Researcher: Which surface does this minibinder cover on its target, a DUF4102 domain-containing protein from Rhodobacterales?

Target sequence: MTAPLFHRETDDRYHGEIARHGRFRVVACKDGLQWIVQRRKAGAGGRWVALGYFRTRDALLRLWTALDCPVGPDLAHLPRTFGGSAHG

Starting binder: SLSKEEAIEAGKQLLAFVSGASPNDVEAYTTELFDKKKGKLVTVVIAKYDAPGNHNVLVLVMDDDADDVDEKIKEIIKEYYKKIDAEEANQ

Backbone model:
């Protein structure tokens, strides 16, 4: 891999990816506002489409488990709210 | 496949579930966004839930071949959260 900028939240190699399972993943928004649950688009392009935008871990995890995705440590250890490191 | 009405209801049910709320408390609607790469309008469902300290948005893209609508969707969500953040700062 050369040093390309993967700054688009929809890119397969987006640097803010937190967890992935099958055709679903969770990323941190590049603007530092929220978590985004995404679904992989069909085809070879490696692009993703947003399903939901969440500021709380609980809402994020409810969608994630409703999609039959297992909760691993990368998601289980998220703070209760996005950006809550100071309240942690 | 889903009609617009079926998609709106599905959006309400799912967002209510993830928000821990009643579907009656979810606002959902369709909007059309121009997909420049496909040269056509793409229909999306936007569902919103708003309560103090619990604001969530769910988006359903109705066209599986949509290619260039993600930035427009993100801008809608950003403006929504700017409004919510400003309102909560004033309480």
């Amino acid at each position: 891999m050369t040093a390309p900028l993967f700054h688009r939240e929809t890119d397969d190699r987006y640097h803010g990816e937190i967890a992935r399972h099958g055709r679903f993943r969770v990323v941190a928004c590049k603007d530092g506002l929220q978590w985004i649950v995404q679904r992989r688009k069909a085809g070879a392009g490696g692009r993703w489409v947003a399903l939901g935008y969440f500021r709380t871990r609980d809402a994020l995890l409810r969608l994630w488990t409703a999609l039959d995705c297992p909760v691993g440590p990368d998601l289980a250890h998220l703070p209760r709210t996005f950006g809550g490191s100071a309240h942690g | 496949s889903l009609s617009k009405e079926e998609a709106i209801e599905a959006g309400k049910q799912l967002l209510a579930f993830v928000s821990g709320a009643s579907p009656n408390d979810v606002e959902a609607y369709t909007t059309e966004l121009f997909d420049k790469k496909k040269g056509k309008l793409v229909t999306v469902v936007i569902a919103k839930y708003d309560a103090p300290g619990n604001h969530n948005v769910l988006v359903l893209v109705m066209d599986d071949d949509a290619d260039d609508v993600d930035e427009k969707i993100k801008e809608i969500i950003k403006e929504y959260y700017k409004k919510i953040d400003a309102e909560e700062a004033n309480q």

Modeller: It covers an exposed strand, a neighbouring helix and nearby loops. The binder's third strand pairs with the backbone of target Leu51 and Tyr53, its first helix meets the target helix, and its second helix lies across Tyr53 and the loops. These structures, like every change in binding, come from computation, not measurement.

Researcher: The first trial is F17W+D85E. Binder Phe17 rests on target Arg62 and Ala66, and binder Asp85 forms a salt bridge with target Arg55. Is the prediction stronger, weaker or unchanged?

Modeller: Weaker binding is predicted, so the start remains the current lead. No reliable pose emerges to show which swap is responsible.

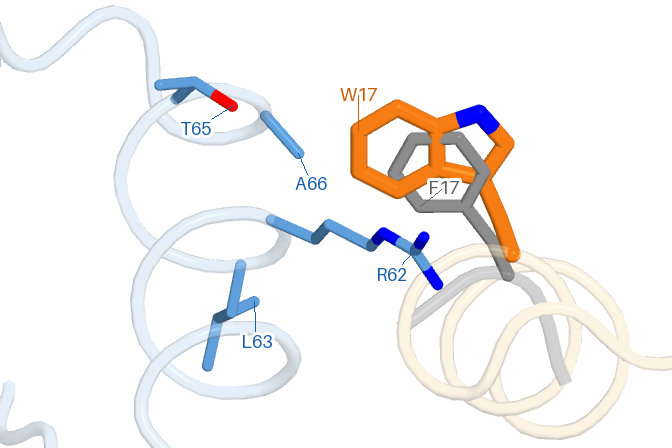
F17W beside target Arg62 and Ala66, with the old side chain gray, the new one orange and target residues blue. Only one of the repeated predictions is pictured each time, with dashes for its possible hydrogen bonds; only those that persist from model to model count as bonds in the text.

Researcher: In V61M+D67W, the binder's strand valine touches target Val49, and its loop aspartate pairs with target Lys41. Claim: predicted binding improves. Agree or disagree?

Modeller: Disagree; it is predicted to bind worse. Losing the salt bridge may matter, but the pose is too uncertain to tell.

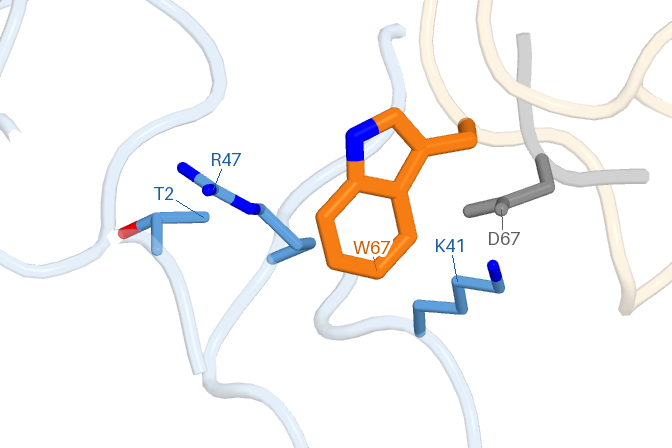
D67W near target Lys41 and Arg47.

Researcher: Asp70, in the binder's second helix, touches target Thr10. Would you keep D70E or drop it?

Modeller: Either way; computed binding hardly shifts, and the current lead stays. Glutamate reaches target Val49 and hydrogen-bonds to the Ala50 backbone, but binder Val61 loses Val49, perhaps cancelling the gain.

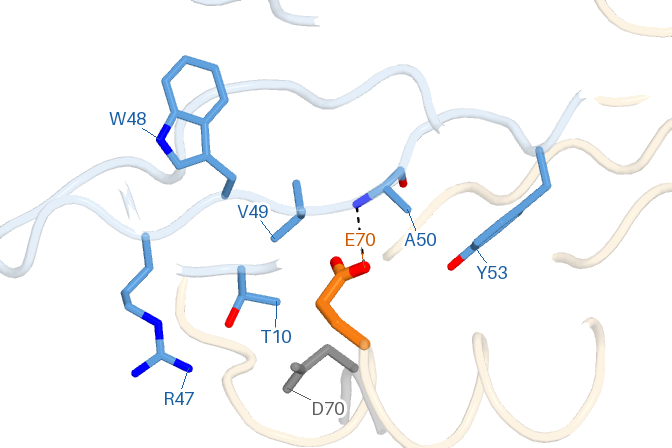
D70E with target Thr10, Val49 and Ala50.

Researcher: Binder loop residue Gly20 grazes target Arg62, and strand residue Asn56 lies against target Phe54. Sort G20Q+N56I: stronger, weaker or no change?

Modeller: Weaker, by prediction. Without a trustworthy pose, the contacts offer no explanation.

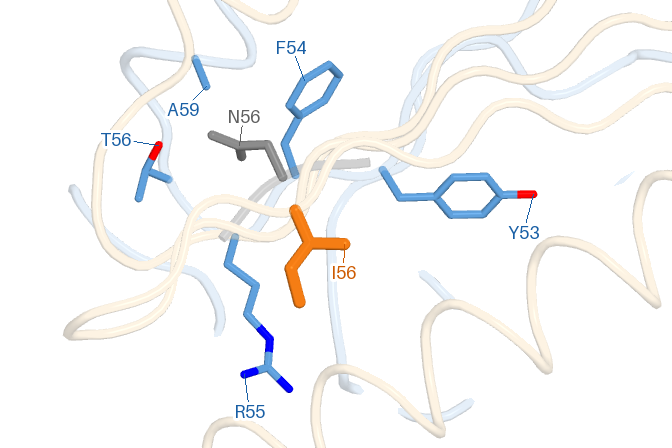
N56I, laid onto the earlier design's pose, near target Phe54 and Arg55.

Researcher: G20W+I77F replaces that glycine and the second helix's Ile77, which sits on target Tyr53. Would you agree that modelled binding improves?

Modeller: No, it worsens in the model, and the binder's placement is uncertain. Both swaps add bulk, so crowding is one possibility.

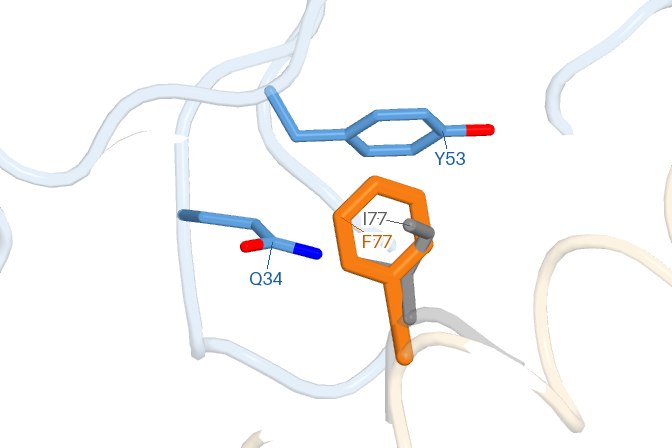
I77F beside target Gln34 and Tyr53.

Researcher: Tyr81, on the same binder helix, leans on target Gln34 and Arg55. Keep Y81F or drop it?

Modeller: Keep it; predicted binding improves greatly, making this the current lead. Phenylalanine retains both contacts, while binder His55 and Asn56 gain hydrogen bonds to the target's Arg55 backbone. Some packing elsewhere is lost, but removing the hydroxyl plausibly lets the strands pair further.

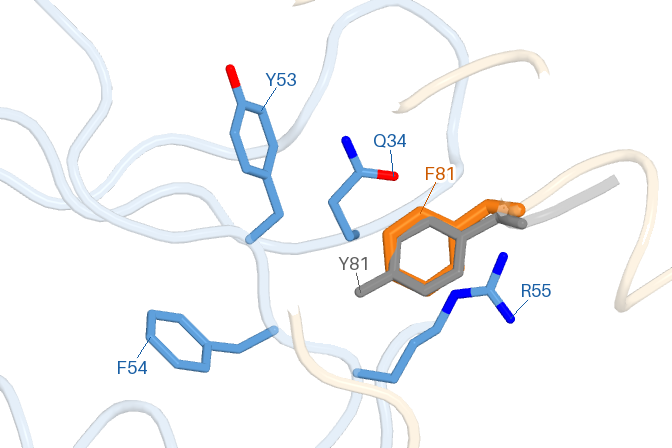
Y81F with target Gln34, Tyr53 and Arg55.

Researcher: D70E+K82E changes the aspartate against target Thr10 and a second-helix lysine that skims target Leu33. Which bin: stronger, weaker or unchanged?

Modeller: Stronger in the prediction, so both carry forward. Binder Glu70 again reaches target Val49 and the Ala50 backbone, while binder Glu82 stays peripheral. D70E alone is neutral in the starting design, so the gain may depend on K82E or on having Phe81.

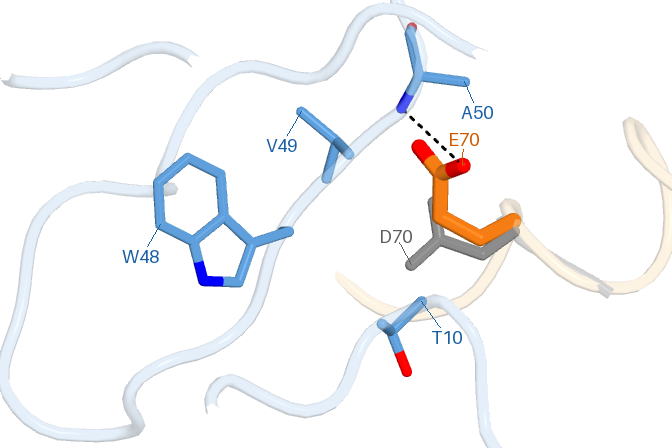
D70E near target Thr10, Trp48, Val49 and Ala50.

Researcher: Take V18I+N56W. Binder Val18, in the first helix, nestles against target Ala59, Arg62 and Leu63; binder Asn56 meets target Phe54 and the Arg55 backbone. Claim: this is predicted to beat the current lead.

Modeller: Disagree; predicted binding is far worse, with no dependable pose. Either site may lack room, and tryptophan cannot reproduce asparagine's hydrogen bonding.

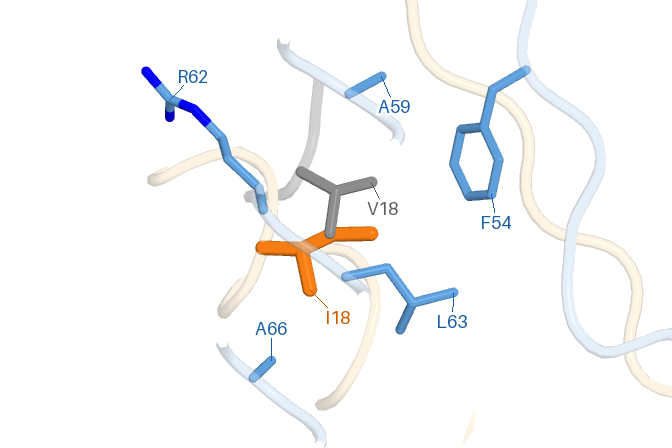
V18I facing target Ala59, Arg62 and Leu63.

Researcher: Binder Phe81 touches target Gln34, Tyr53 and Arg55, while Ile84, a helical turn along, has no lasting contact. Keep or drop F81Y+I84W?

Modeller: Drop it; modelled binding suffers badly. The tyrosine hydrogen-bonds to target Gln34 and the tryptophan brushes target Arg55, but binder His55 loses its backbone pairing. That fits the hydroxyl disturbing the strand, though the tryptophan may contribute.

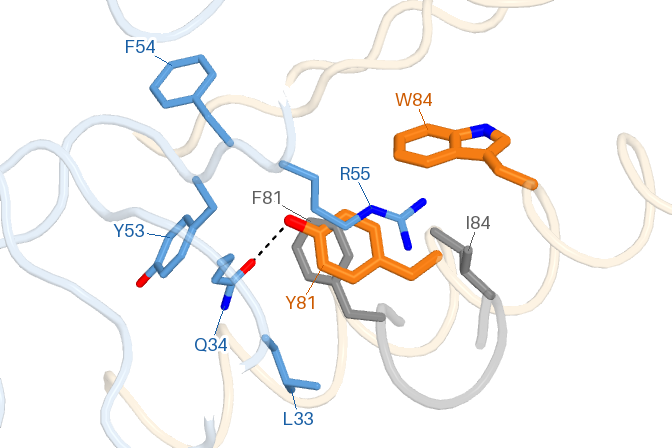
F81Y+I84W near target Gln34, Tyr53 and Arg55.

Researcher: Binder Thr31, in the first strand, has no stable target contact. Lys74, in the second helix, forms salt bridges with target Glu9 and Asp31. How does T31V+K74Y sort?

Modeller: As a stronger predicted binder, and it becomes the current lead. The tyrosine fits against target Glu9, Cys29, Lys30, Asp31 and Ile36, hydrogen-bonding to Asp31. That packing probably outweighs the lost charge pairs, although the valine, still off the interface, could help indirectly.

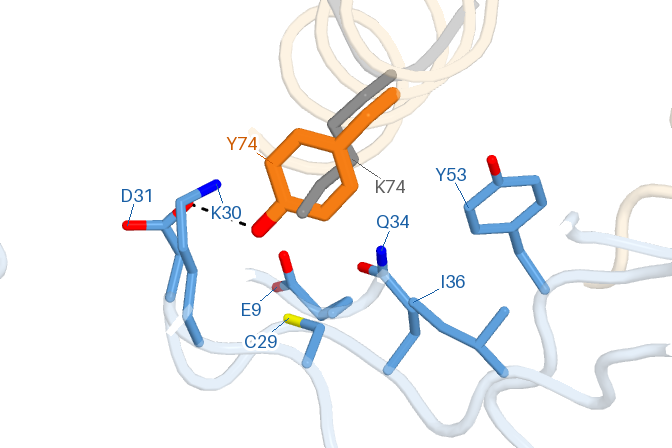
K74Y among target Glu9, Cys29, Lys30, Asp31 and Ile36.

Researcher: K37T+D64P alters binder loops. Lys37 sits near the similarly charged target Arg47, and Asp64's backbone hydrogen-bonds to target Lys41. Suppose I claim better predicted binding?

Modeller: I disagree; it computes as about equal, and neither swap is kept. Both new residues lack steady contacts. Binder Asp67 pairs with target Lys41, perhaps compensating for the lost bond.

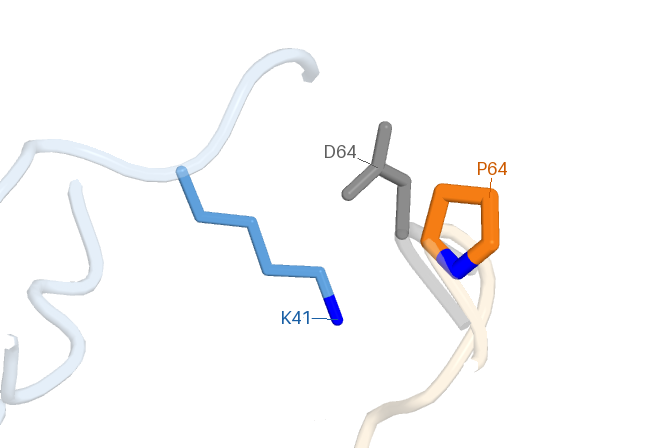
D64P beside target Lys41.

Researcher: Y74W replaces the binder tyrosine lodged between target Glu9, Ile36 and the Cys29 to Asp31 loop. Keep or drop?

Modeller: Drop it; expected binding falls sharply. Tryptophan retains only packing against target Asp31, without the hydrogen bond. The larger ring apparently fits this niche poorly.

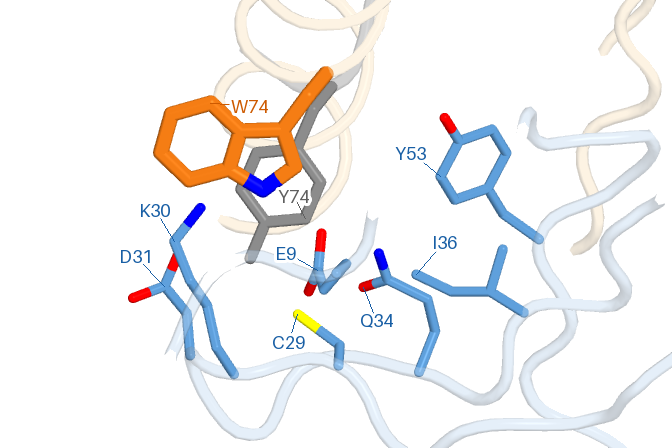
Y74W with target Glu9, Asp31 and Ile36.

Researcher: H55P+Y74V changes that tyrosine and binder His55, which lies against target Arg55 and pairs with its backbone. Stronger, weaker or the same?

Modeller: Predicted weaker. Proline preserves those contacts, but valine scarcely reaches target Glu9 and Tyr53. The vacated niche is the likelier cause, though neither swap is isolated.

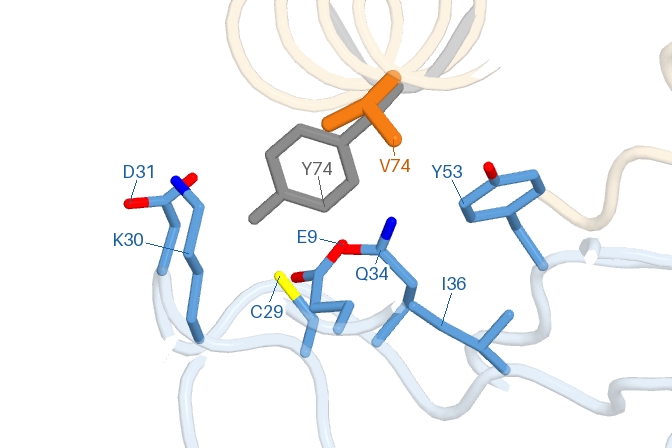
Y74V near target Glu9, Asp31 and Tyr53.

Researcher: Lys78, in the binder's second helix, touches target Leu33 and forms a salt bridge with target Asp31. Claim: K78F improves computed binding. Agree?

Modeller: Disagree; computed binding worsens. Phenylalanine touches both residues but cannot pair charges, and binder Tyr74 loses some packing. The positive charge seems useful here.

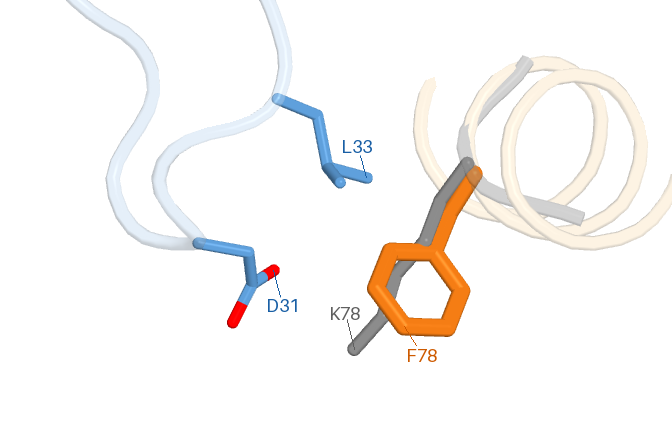
K78F beside target Asp31 and Leu33.

Researcher: Binder Glu70 contacts target Thr10 and Val49 and bonds to the Ala50 backbone. Would you keep E70L?

Modeller: Drop it; predicted binding is much poorer. Leucine touches only Val49 and has no side-chain acceptor for the backbone, suggesting that hydrophobic contact alone is insufficient.

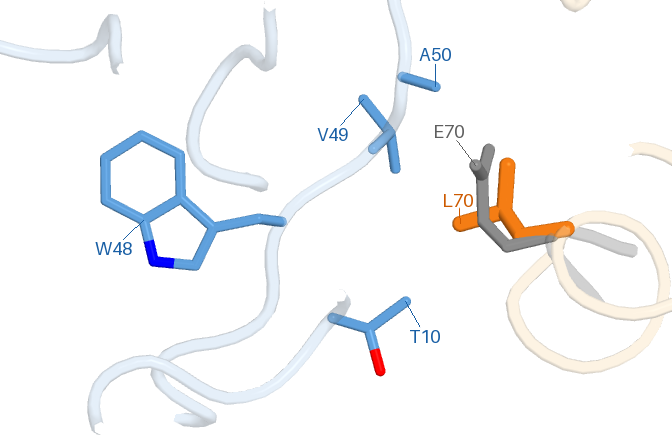
E70L with target Thr10, Val49 and Ala50.

Researcher: Binder loop residue Gly53 lightly brushes target Thr56 and Thr81, and binder Ile73, in the second helix, rests on target Tyr53. Where does G53S+I73T fall?

Modeller: Among the weaker predicted binders. Serine only grazes target Thr56, and threonine hardly reaches Tyr53. Reduced hydrophobic cover of that ring may be responsible, but losing glycine's flexibility could also matter.

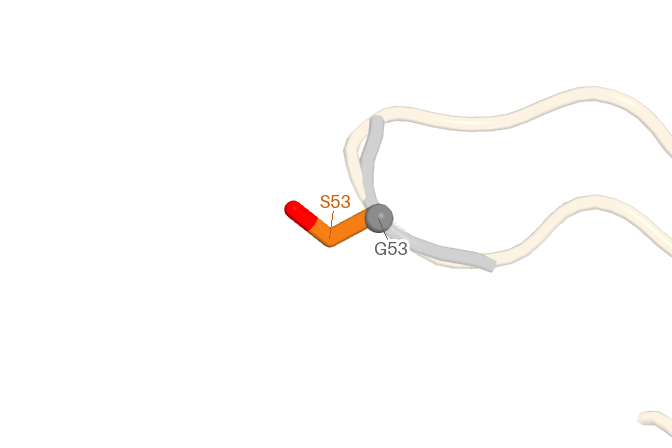
G53S, with no target residue close enough to draw.

Researcher: In S19T+D50S, the binder's first-helix serine skims target Ala59 and Arg62, and its second-strand aspartate has no persistent contact. Claim: predicted binding beats the current lead's.

Modeller: Agree, it is predicted to bind better, and both swaps stay. The threonine just brushes target Ala59, and the new serine has no steady partner. Binder Asn56 gains hydrogen bonds to target Thr56, but the swapped residues' own contacts do not explain the result.

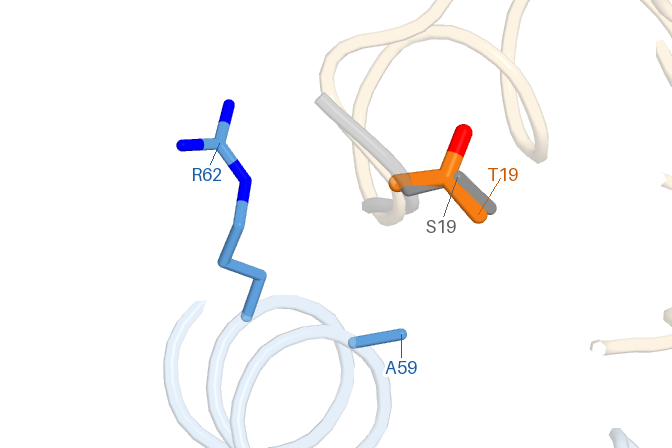
S19T near target Ala59 and Arg62.

Researcher: Which design is best overall?

Modeller: The one carrying S19T+T31V+D50S+D70E+K74Y+Y81F+K82E. It has a confidently modelled interface and is predicted to bind far better than the start.

Final binder: SLSKEEAIEAGKQLLAFVTGASPNDVEAYTVELFDKKKGKLVTVVIAKYSAPGNHNVLVLVMDDDADDVEEKIYEIIKEYFEKIDAEEANQ

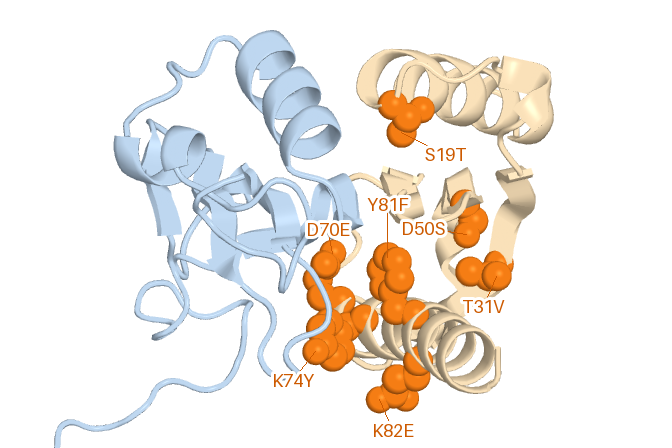
The whole final complex, target pale blue and binder pale orange, with side chains that differ from the start as orange spheres.

Researcher: What does this target want from a binder?

Modeller: The predictions favor a binder strand, running from His55 to Val59, paired with the backbone of target Leu51, Tyr53 and Arg55, with binder Asn56 adding hydrogen bonds. Along the binder's second helix, they favor glutamate at 70 to reach the target backbone, tyrosine at 74 to fill the loop niche, lysine at 78 against target Asp31, and phenylalanine at 81. Binder Ile73 and Ile77 cover target Tyr53, while binder Val18 meets the target helix.

They disfavor leucine at binder position 70, tryptophan at 74, phenylalanine at 78 and the tyrosine hydroxyl at 81. Extra bulk at 18, 20, 56 or 77 and smaller residues at 73 or 74 also look risky, though that evidence comes only from paired swaps.